# Mutating a minibinder against an AsnC/Lrp ligand binding domain

The target is the transcription regulator AsnC/Lrp ligand binding domain-containing protein.

Target sequence: MILGHRLRLDPAKLGRGLQALLSVQVRPHRRELVGPFVERIRALPESLTVFHLTGPDDYLVHVAVADMTDLQRLVLDEFTSRREVARVETRLIFQQWDCGPMLPPSPTAQTG

Starting binder: SRRRLVGLNLTADVDPENGYVYFRGFAYLLDEDDGRIYPLSIFTIYKRDDDKYRLVFSKARLN

The predicted pose of the binder on its target:
């Protein structure tokens, strides 16, 4: 099943050669602000994917920027500036591989 | 020597009451002349004044 059609662009060819994962922890008493925050992050030109996680971090945001200066500015201006954000952990992506096509799970083995 | 950023693990902790953001962690630099990776420890503090951040402390140490 194909869920849609999207143009996939190489961030480096668009001047965004630095990719990172931002792990975001939201303050527990500020969770009412999370909806607007997630909508804003999804709309950023730097954001490629946003995941809502279980565990100690609430969100994982895949971003692409031009360089370290832009990455730090993004974190300051769009993440740590928000009252709901307590902590952001930044990791650079060294390399990313696309995997093979998504296949359905294997059928259950036949019972004899 | 030419050094290239090849890794980063940096945490920003937010103190909204006083308007500080604390960055702590490591950047990893590949020295292209010797092929080795050197960790650079980072501790940087910003303070929010109005709608802008001002750098108030920065320390980076090559290890």
């Amino acid at each position: 099943m194909i869920l849609g059609h999207r143009l996939r662009l190489d961030p480096a060819k668009l001047g965004r050669g630095l990719q990172a994962l931002l792990s975001v922890q939201v303050r527990p008493h500020r969770r009412e602000l999370v909806g607007p925050f997630v909508e804003r992050i999804r709309a950023l030109p730097e954001s490629l994917t946003v995941f809502h996680l279980t565990g100690p971090d609430d969100y994982l945001v895949h971003v692409a920027v031009a360089d370290m200066t832009d990455l730090q500015r993004l974190v300051l201006d769009e993440f740590t500036s928000r009252r709901e954000v307590a902590r952001v952990e930044t990791r650079l992506i060294f390399q990313q591989w696309d995997c093979g096509p998504m296949l359905p799970p294997s059928p259950t083995a036949q019972t004899g | 020597s030419r050094r290239r950023l090849v890794g980063l693990n940096l945490t920003a902790d937010v103190d909204p009451e006083n308007g500080y953001v604390y960055f702590r962690g490591f950047a990893y630099l590949l020295d292209e002349d010797d092929g080795r990776i050197y960790p650079l420890s980072i501790f940087t503090i910003y303070k929010r004044d109005d709608d802008k951040y001002r750098l108030v402390f920065s320390k980076a140490r090559l290890n």

Nothing here was measured in a lab: all structures and effects on binding are computational predictions.

Round 1. What happens when the binder's Arg3 goes to Tyr and Tyr46 to Trp? Result: predicted binding is improved. Position 3 makes no lasting target contact either way. On the third strand, Trp46 still rests against the target's helical Gln72 and Leu76, but gives up tyrosine's hydrogen bond to Gln72. The binder's Tyr53 also loses its bond to the target's Ser81 backbone. The larger ring may cover the helix better, though neither mutation is tested alone. This design becomes the parent, the best so far and the base for further mutations.

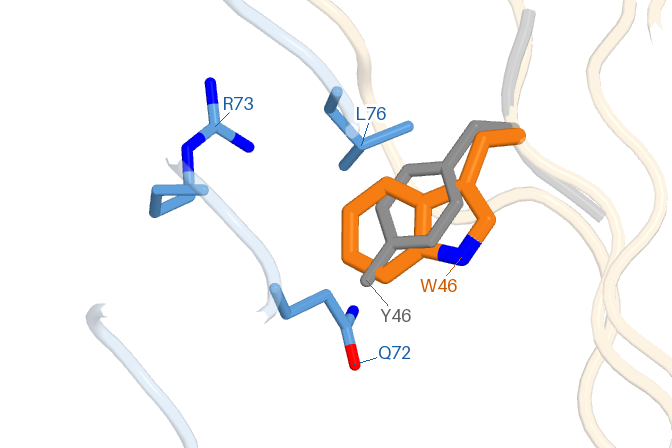
Tyr46 to Trp beside the target's Gln72, Arg73 and Leu76, with the old side chain in gray, the new one in orange and target residues in blue. Throughout, dashed lines are the polar contacts of just the one model drawn; the text follows the consensus of the predictions, so the two can differ.

Round 2. How does the parent respond to Asn9 to His and Asp51 to Gly? Result: the calculation favors the pair, and both are kept. On the binder's first strand, His9 preserves asparagine's hydrogen bond to the target's Glu89 and adds packing against Glu89 and Arg91. A flat, polar ring plausibly suits these long charged side chains. Loop position 51 stays clear of the target, but could still contribute through the fold.

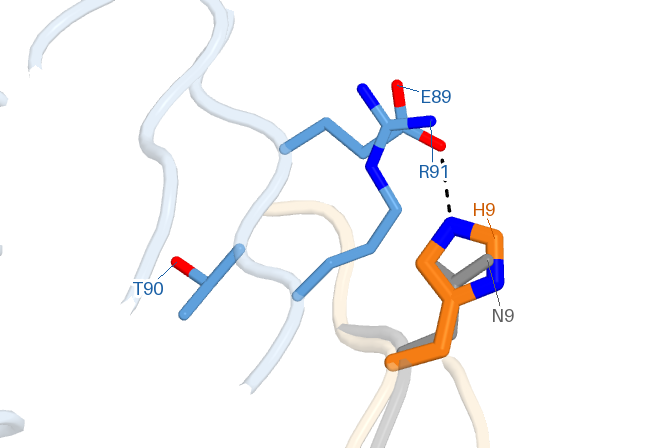
Asn9 to His, with the target's Glu89, Thr90 and Arg91.

Round 3. What do Thr11 to Ala and Phe23 to Leu do? Result: predicted binding is reduced. Thr11 lies against the target's Arg87, whereas alanine only grazes that strand. Phe23, on the binder's second strand, covers the target's Gln72, Val75 and Leu76, while leucine just brushes Gln72. The binder's His9 also stops packing against Glu89. Both replacements are smaller, so thinner packing is a likely cause. The parent stays.

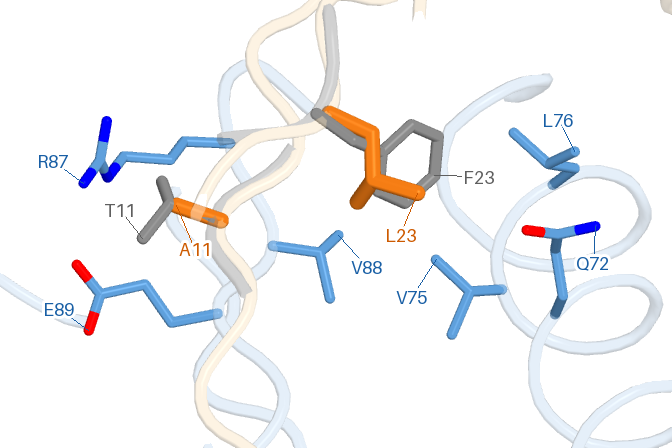
Thr11 to Ala and Phe23 to Leu, with the target's Gln72, Val75, Leu76 and Arg87 to Glu89.

Round 4. What follows from Leu8 to Gln, Asp15 to Glu, Phe23 to His and Tyr53 to Arg? Result: the set is strongly disfavored by the calculation and is dropped. No reliable complex emerges, so only the old contacts can guide us. Leu8 sits against the target's Met68 and Leu92, Phe23 and Tyr53 both touch its Leu76, and Asp15 only skims its Arg27. Putting more polar groups against those greasy surfaces is probably costly, but no single mutation can be blamed.

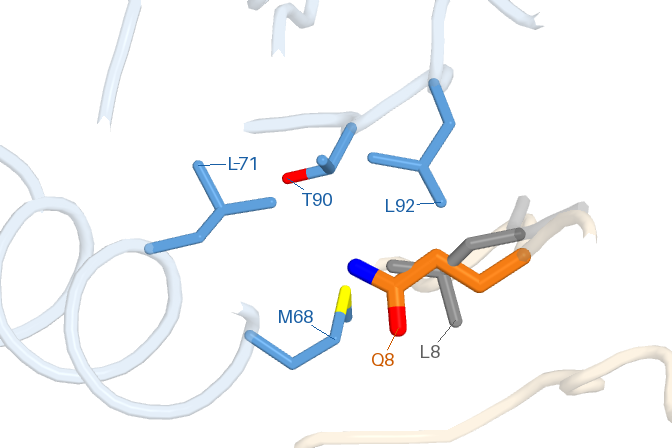
Leu8 to Gln, with the target's Met68, Leu71, Thr90 and Leu92.

Round 5. Where do Pro16 to Arg and Tyr53 to Glu lead? Result: predicted binding is essentially unchanged. In a binder loop, Arg16 trades proline's contact with the target's Arg27 for hydrogen bonds to the backbone of Thr80, Arg82 and Val85, plus packing on Arg83. Glu53 still touches the target's Leu76, but loses tyrosine's contacts with Thr80 and Ser81 and brings a negative charge near Asp77. The binder's Val14 and Arg48 lose hydrogen bonds to Arg27 and Ser81, respectively. Gains and losses may cancel, and the parent is retained.

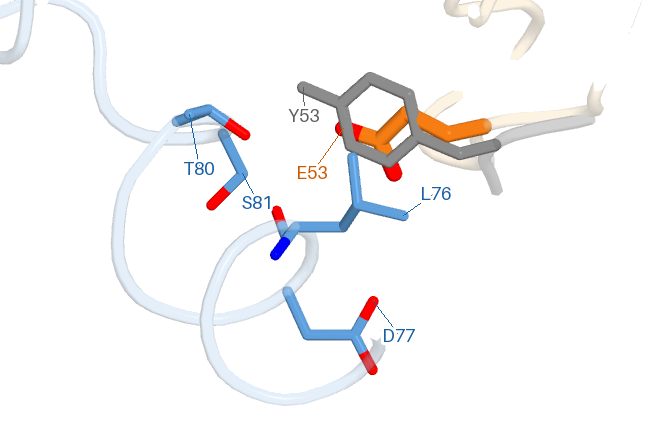
Tyr53 to Glu, with the target's Leu76, Asp77, Thr80 and Ser81.

Round 6. How about Leu8 to Tyr, His9 to Thr, Leu10 to Ser and Trp46 to Lys? Result: predicted binding falls sharply, with no dependable placement of the binder. In the parent, the backbones of Leu8 and Leu10 pair with the target's Leu92 and Thr90, and His9 bonds to its Glu89. Backbone bonds can survive mutation, but only if the strand holds its shape. Changing this whole stretch while removing the Trp46 ring from the target helix may disturb both surfaces. None of it is kept.

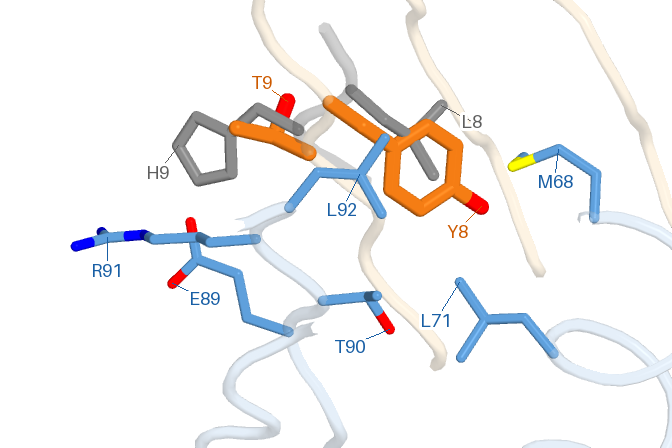
Leu8 to Tyr and His9 to Thr, with the target's Met68, Leu71 and Glu89 to Leu92.

Round 7. What comes of Leu8 to Glu, Ala12 to Lys, Asp13 to Met and Val14 to Tyr? Result: the calculation heavily disfavors them, and the parent stands. The new pose is too uncertain to read. In the parent, Ala12 and Val14 make backbone bonds to the target's Val88 and Ala86, and Asp13 forms a salt bridge with its Arg87. Methionine cannot make that bridge, glutamate is a poor chemical match for the target's Met68 and Leu92, and the larger residues at 12 and 14 may crowd the paired strands.

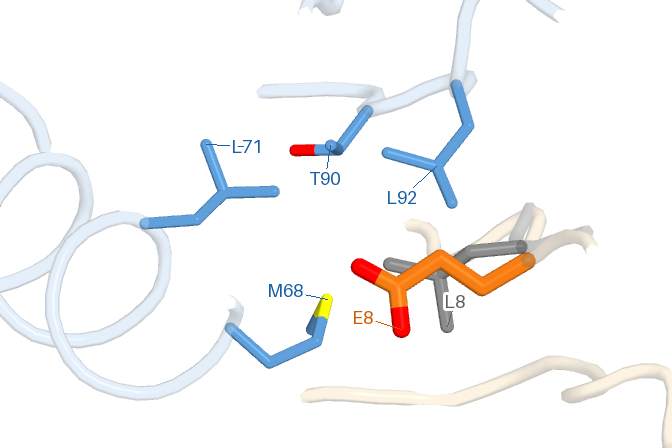
Leu8 to Glu, laid onto the parent's pose, with the target's Met68, Leu71, Thr90 and Leu92.

Round 8. What is the effect of Leu10 to Ile and Tyr53 to Trp? Result: predicted binding stays about level. Ile10 keeps the backbone bond to the target's Thr90. On the binder's fourth strand, Trp53 packs against the target's Leu76 and Ser81 as tyrosine does, but hydrogen bonds to the backbone of Leu76 instead of Thr80. The binder's Val21 loses touch with Leu76. These similar side chains appear acceptable together, but are not carried forward.

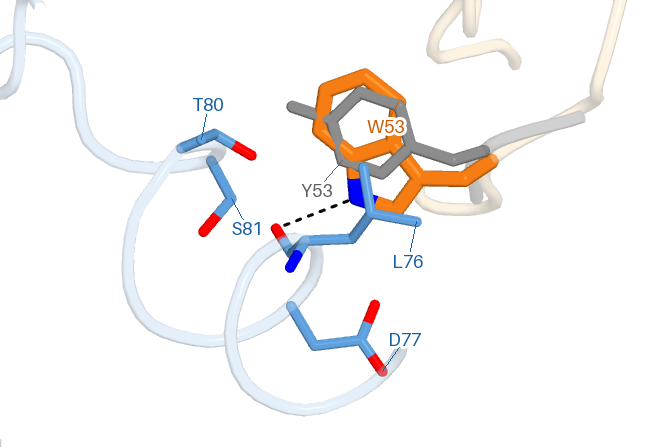
Tyr53 to Trp, with the target's Leu76, Asp77, Thr80 and Ser81.

Round 9. How does the design fare with Thr11 to Met, Asp15 to Trp, Pro16 to Trp and Trp46 to Tyr? Result: predicted binding is greatly reduced, and no convincing pose is found. In the parent, Thr11 meets the target's Arg87, while Asp15 and Pro16 lie near its Arg27. Adjacent tryptophans could be hard to fit where the first strand turns into a loop. Tyr46 is a less obvious suspect, since it contacts the target helix in the starting design. The set is discarded.

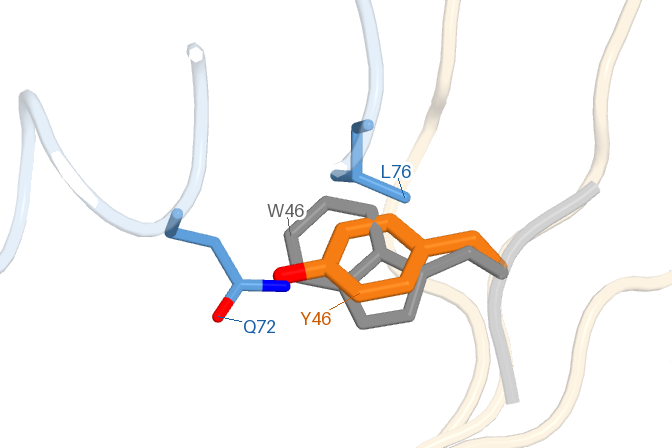
Trp46 to Tyr, laid onto the parent's pose, with the target's Gln72 and Leu76.

Round 10. What about Val6 to Ile, Asp13 to Ala, Trp46 to Tyr and Tyr53 to Phe? Result: this combination is strongly disfavored by the calculation, which cannot place the binder reliably. Alanine removes the charge that pairs with the target's Arg87, and phenylalanine lacks the hydroxyl that bonds to its Thr80 backbone. Tyr46 offers the target helix a smaller ring, while Val6 in the parent only grazes the target's Phe94. Several modest losses may add up. The parent is unaltered.

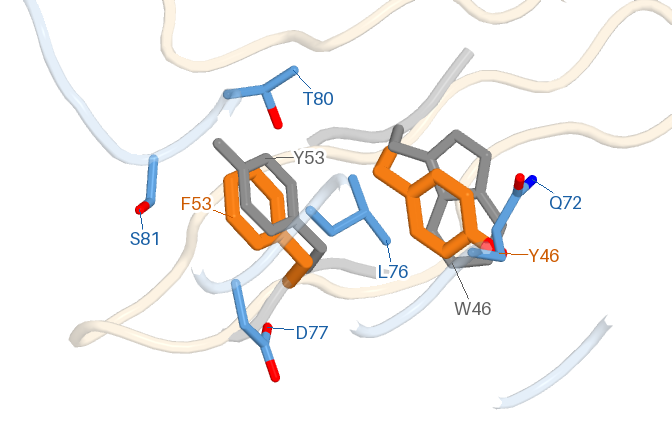
Tyr53 to Phe and Trp46 to Tyr, with the target's Gln72, Leu76, Asp77, Thr80 and Ser81.

Round 11. What changes with Thr11 to Val and Asp13 to Glu? Result: predicted binding hardly moves. Valine, similar in shape to threonine but nonpolar, packs against the target's Glu89 as well as Arg87. Glu13 keeps the negative charge yet loses the salt bridge, making only slight contact with the target's Ala86 and Arg87. Better packing may offset the lost bridge. The pair is not adopted.

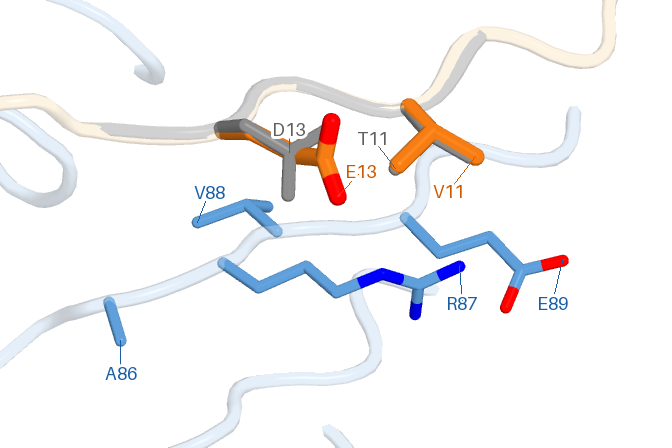
Thr11 to Val and Asp13 to Glu, with the target's Ala86 to Glu89.

Round 12. And Thr11 to Val with Tyr20 to Lys, Thr44 to Trp and Val56 to Ile? Result: predicted binding is improved, making this the new parent. Val11 again lies against the target's Arg87 and Glu89, this time with Asp13 in place. On the binder's third strand, Trp44 reaches the target's Gln72, where threonine had no lasting contact. The binder's Tyr53 gains a hydrogen bond to Thr80. Positions 20 and 56 remain off the interface. Broader coverage of the target's strand and helix is a plausible explanation, though the credit cannot be divided.

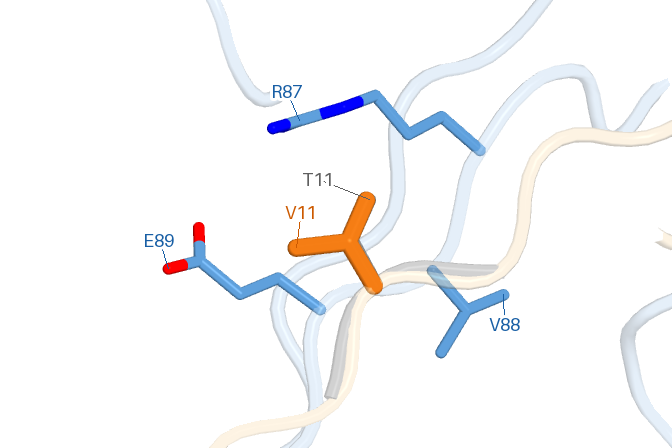
Thr11 to Val, with the target's Arg87, Val88 and Glu89.

Round 13. What happens with Leu10 to Phe and Val14 to Trp? Result: the calculation disfavors them by a wide margin and yields no trustworthy complex. Both sit on the binder's pairing strand. Leu10 bonds to the backbone of the target's Thr90, while Val14 nestles against its Thr80 and Ala86 and uses its backbone to bond to Ala86 and Arg27. Large rings here may push the strands apart. Neither is kept.

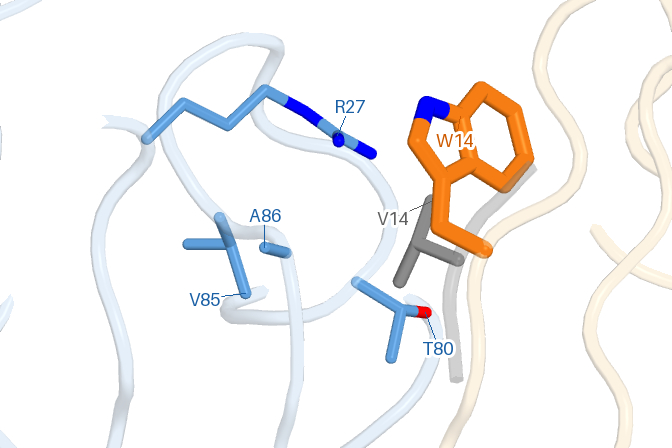
Val14 to Trp, laid onto the parent's pose, with the target's Arg27, Thr80, Val85 and Ala86.

Round 14. How do Leu8 to Ile, Leu10 to Ile, Ala12 to Asp and Phe23 to Trp play out? Result: predicted binding drops steeply, and the pose is unresolved. Ile10 was tolerated in round 8, so suspicion falls more on the others. Asp12 puts a charge where the binder pairs with the target's Val88. Ile8 changes the shape facing its Met68 and Leu92, and Trp23 adds bulk against its Val75 and Leu76. The parent carries on.

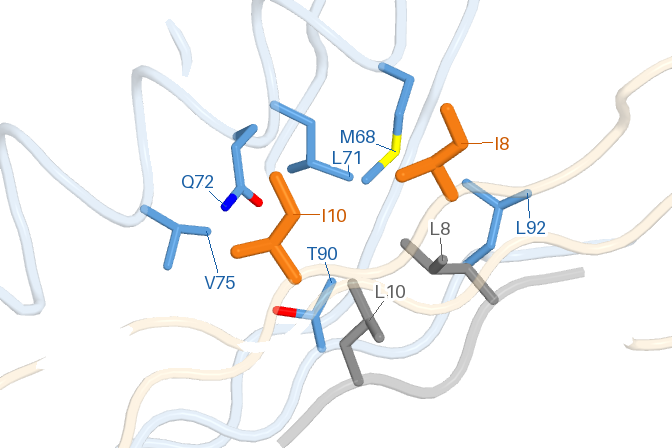
Leu8 to Ile and Leu10 to Ile, laid onto the parent's pose, with the target's Met68, Leu71, Gln72, Val75, Thr90 and Leu92.

Round 15. What do Arg2 to Asn, Leu55 to Gln, Ala60 to Glu and Arg61 to Lys bring? Result: they are favored by the calculation and all enter the parent. Position 2 is near the binder's N-terminus, and the others are on its fourth strand. None has a persistent target contact before or after, so contacts do not explain the gain. An effect on the binder's own fold or charge is possible.

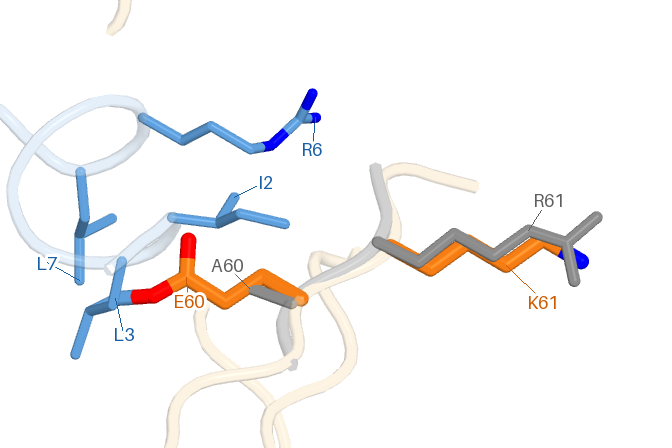
Ala60 to Glu and Arg61 to Lys, with the old binder laid onto the new pose, and the target's Ile2, Leu3, Arg6 and Leu7.

Round 16. What follows from Asn2 to Glu and Val6 to Ile? Result: predicted binding is much reduced, with no credible pose, and both are set aside. In the parent, Asn2 makes no regular target contact and Val6 only brushes the target's Leu92 and Phe94, which does little to explain so large a loss. Ile6 also appears in the disfavored round 10, so it is a suspect, though an unproven one.

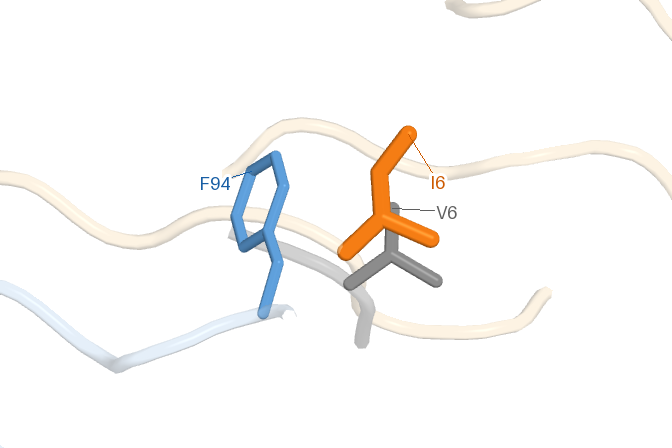
Val6 to Ile, with the target's Phe94.

Round 17. How does the parent take Asp13 to Ile and Val14 to Ile? Result: the pair is heavily disfavored by the calculation and is not retained. The complex is again too uncertain to interpret. Isoleucine at 13 cannot form the salt bridge with the target's Arg87, and at 14 it adds bulk beside the target's Thr80 and Ala86. Either could unsettle this end of the strand pairing.

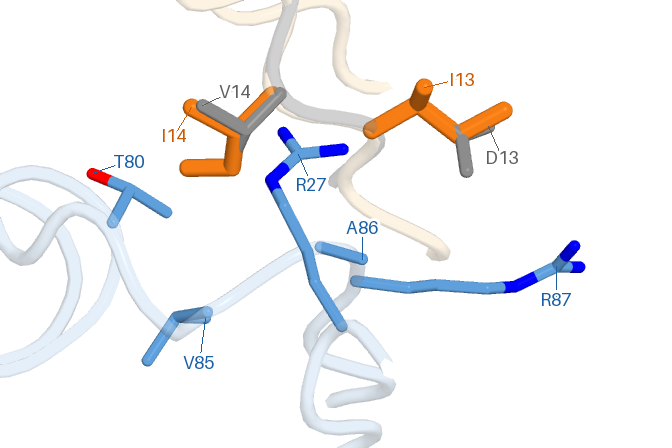
Asp13 to Ile and Val14 to Ile, laid onto the parent's pose, with the target's Arg27, Thr80 and Val85 to Arg87.

The best design overall comes from round 15 and accumulates the mutations of rounds 1, 2, 12 and 15. Its predicted binding is far better than that of the starting binder, and its interface is modelled with confidence.

Final binder: SNYRLVGLHLVADVDPENGKVYFRGFAYLLDEDDGRIYPLSIFWIWKRDDGKYRQIFSKEKLN

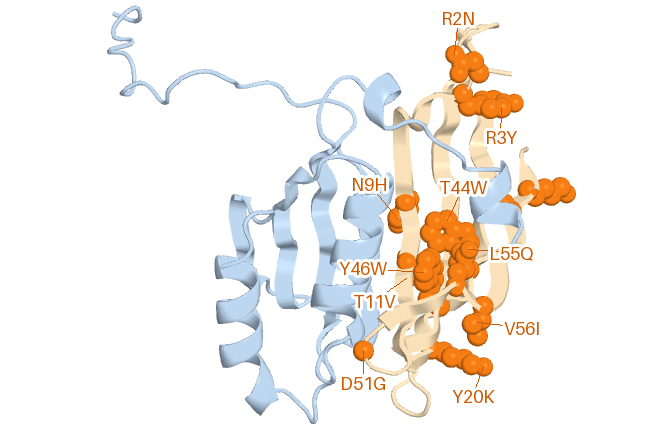
The whole final complex, with the target in pale blue, the binder in pale orange and side chains that differ from the start as orange spheres.

What does this target want from a binder? The predictions favor a strand that pairs with the target's Ala86 to Leu92 through the backbones of binder positions 8, 10, 12 and 14. Along it, they favor leucines at 5 and 8 against the target's Met68 and Leu92, a hydrogen-bonding ring such as His9 by Glu89 and Arg91, a compact nonpolar Val11 over Arg87 and Glu89, and Asp13 to pair with Arg87. Small residues at 12 and 14 appear to fit, and Pro16 meets the target's Arg27.

Over the target helix from Gln72 to Ser81, the predictions favor a largely aromatic cover from the binder's Val21, Phe23, Trp44, Trp46 and Tyr53, with Tyr53 and Arg48 supplying hydrogen bonds at the helix end. Position 53 seems more flexible in its needs, since tryptophan and glutamate each appear in a design predicted to match its parent.

The calculations argue against replacing the binder's Leu8, enlarging Ala12 or Val14, removing the charge at 13, shrinking Phe23 and putting isoleucine at 6. Each of these was tried only alongside other mutations, so they are cautions inferred from combinations.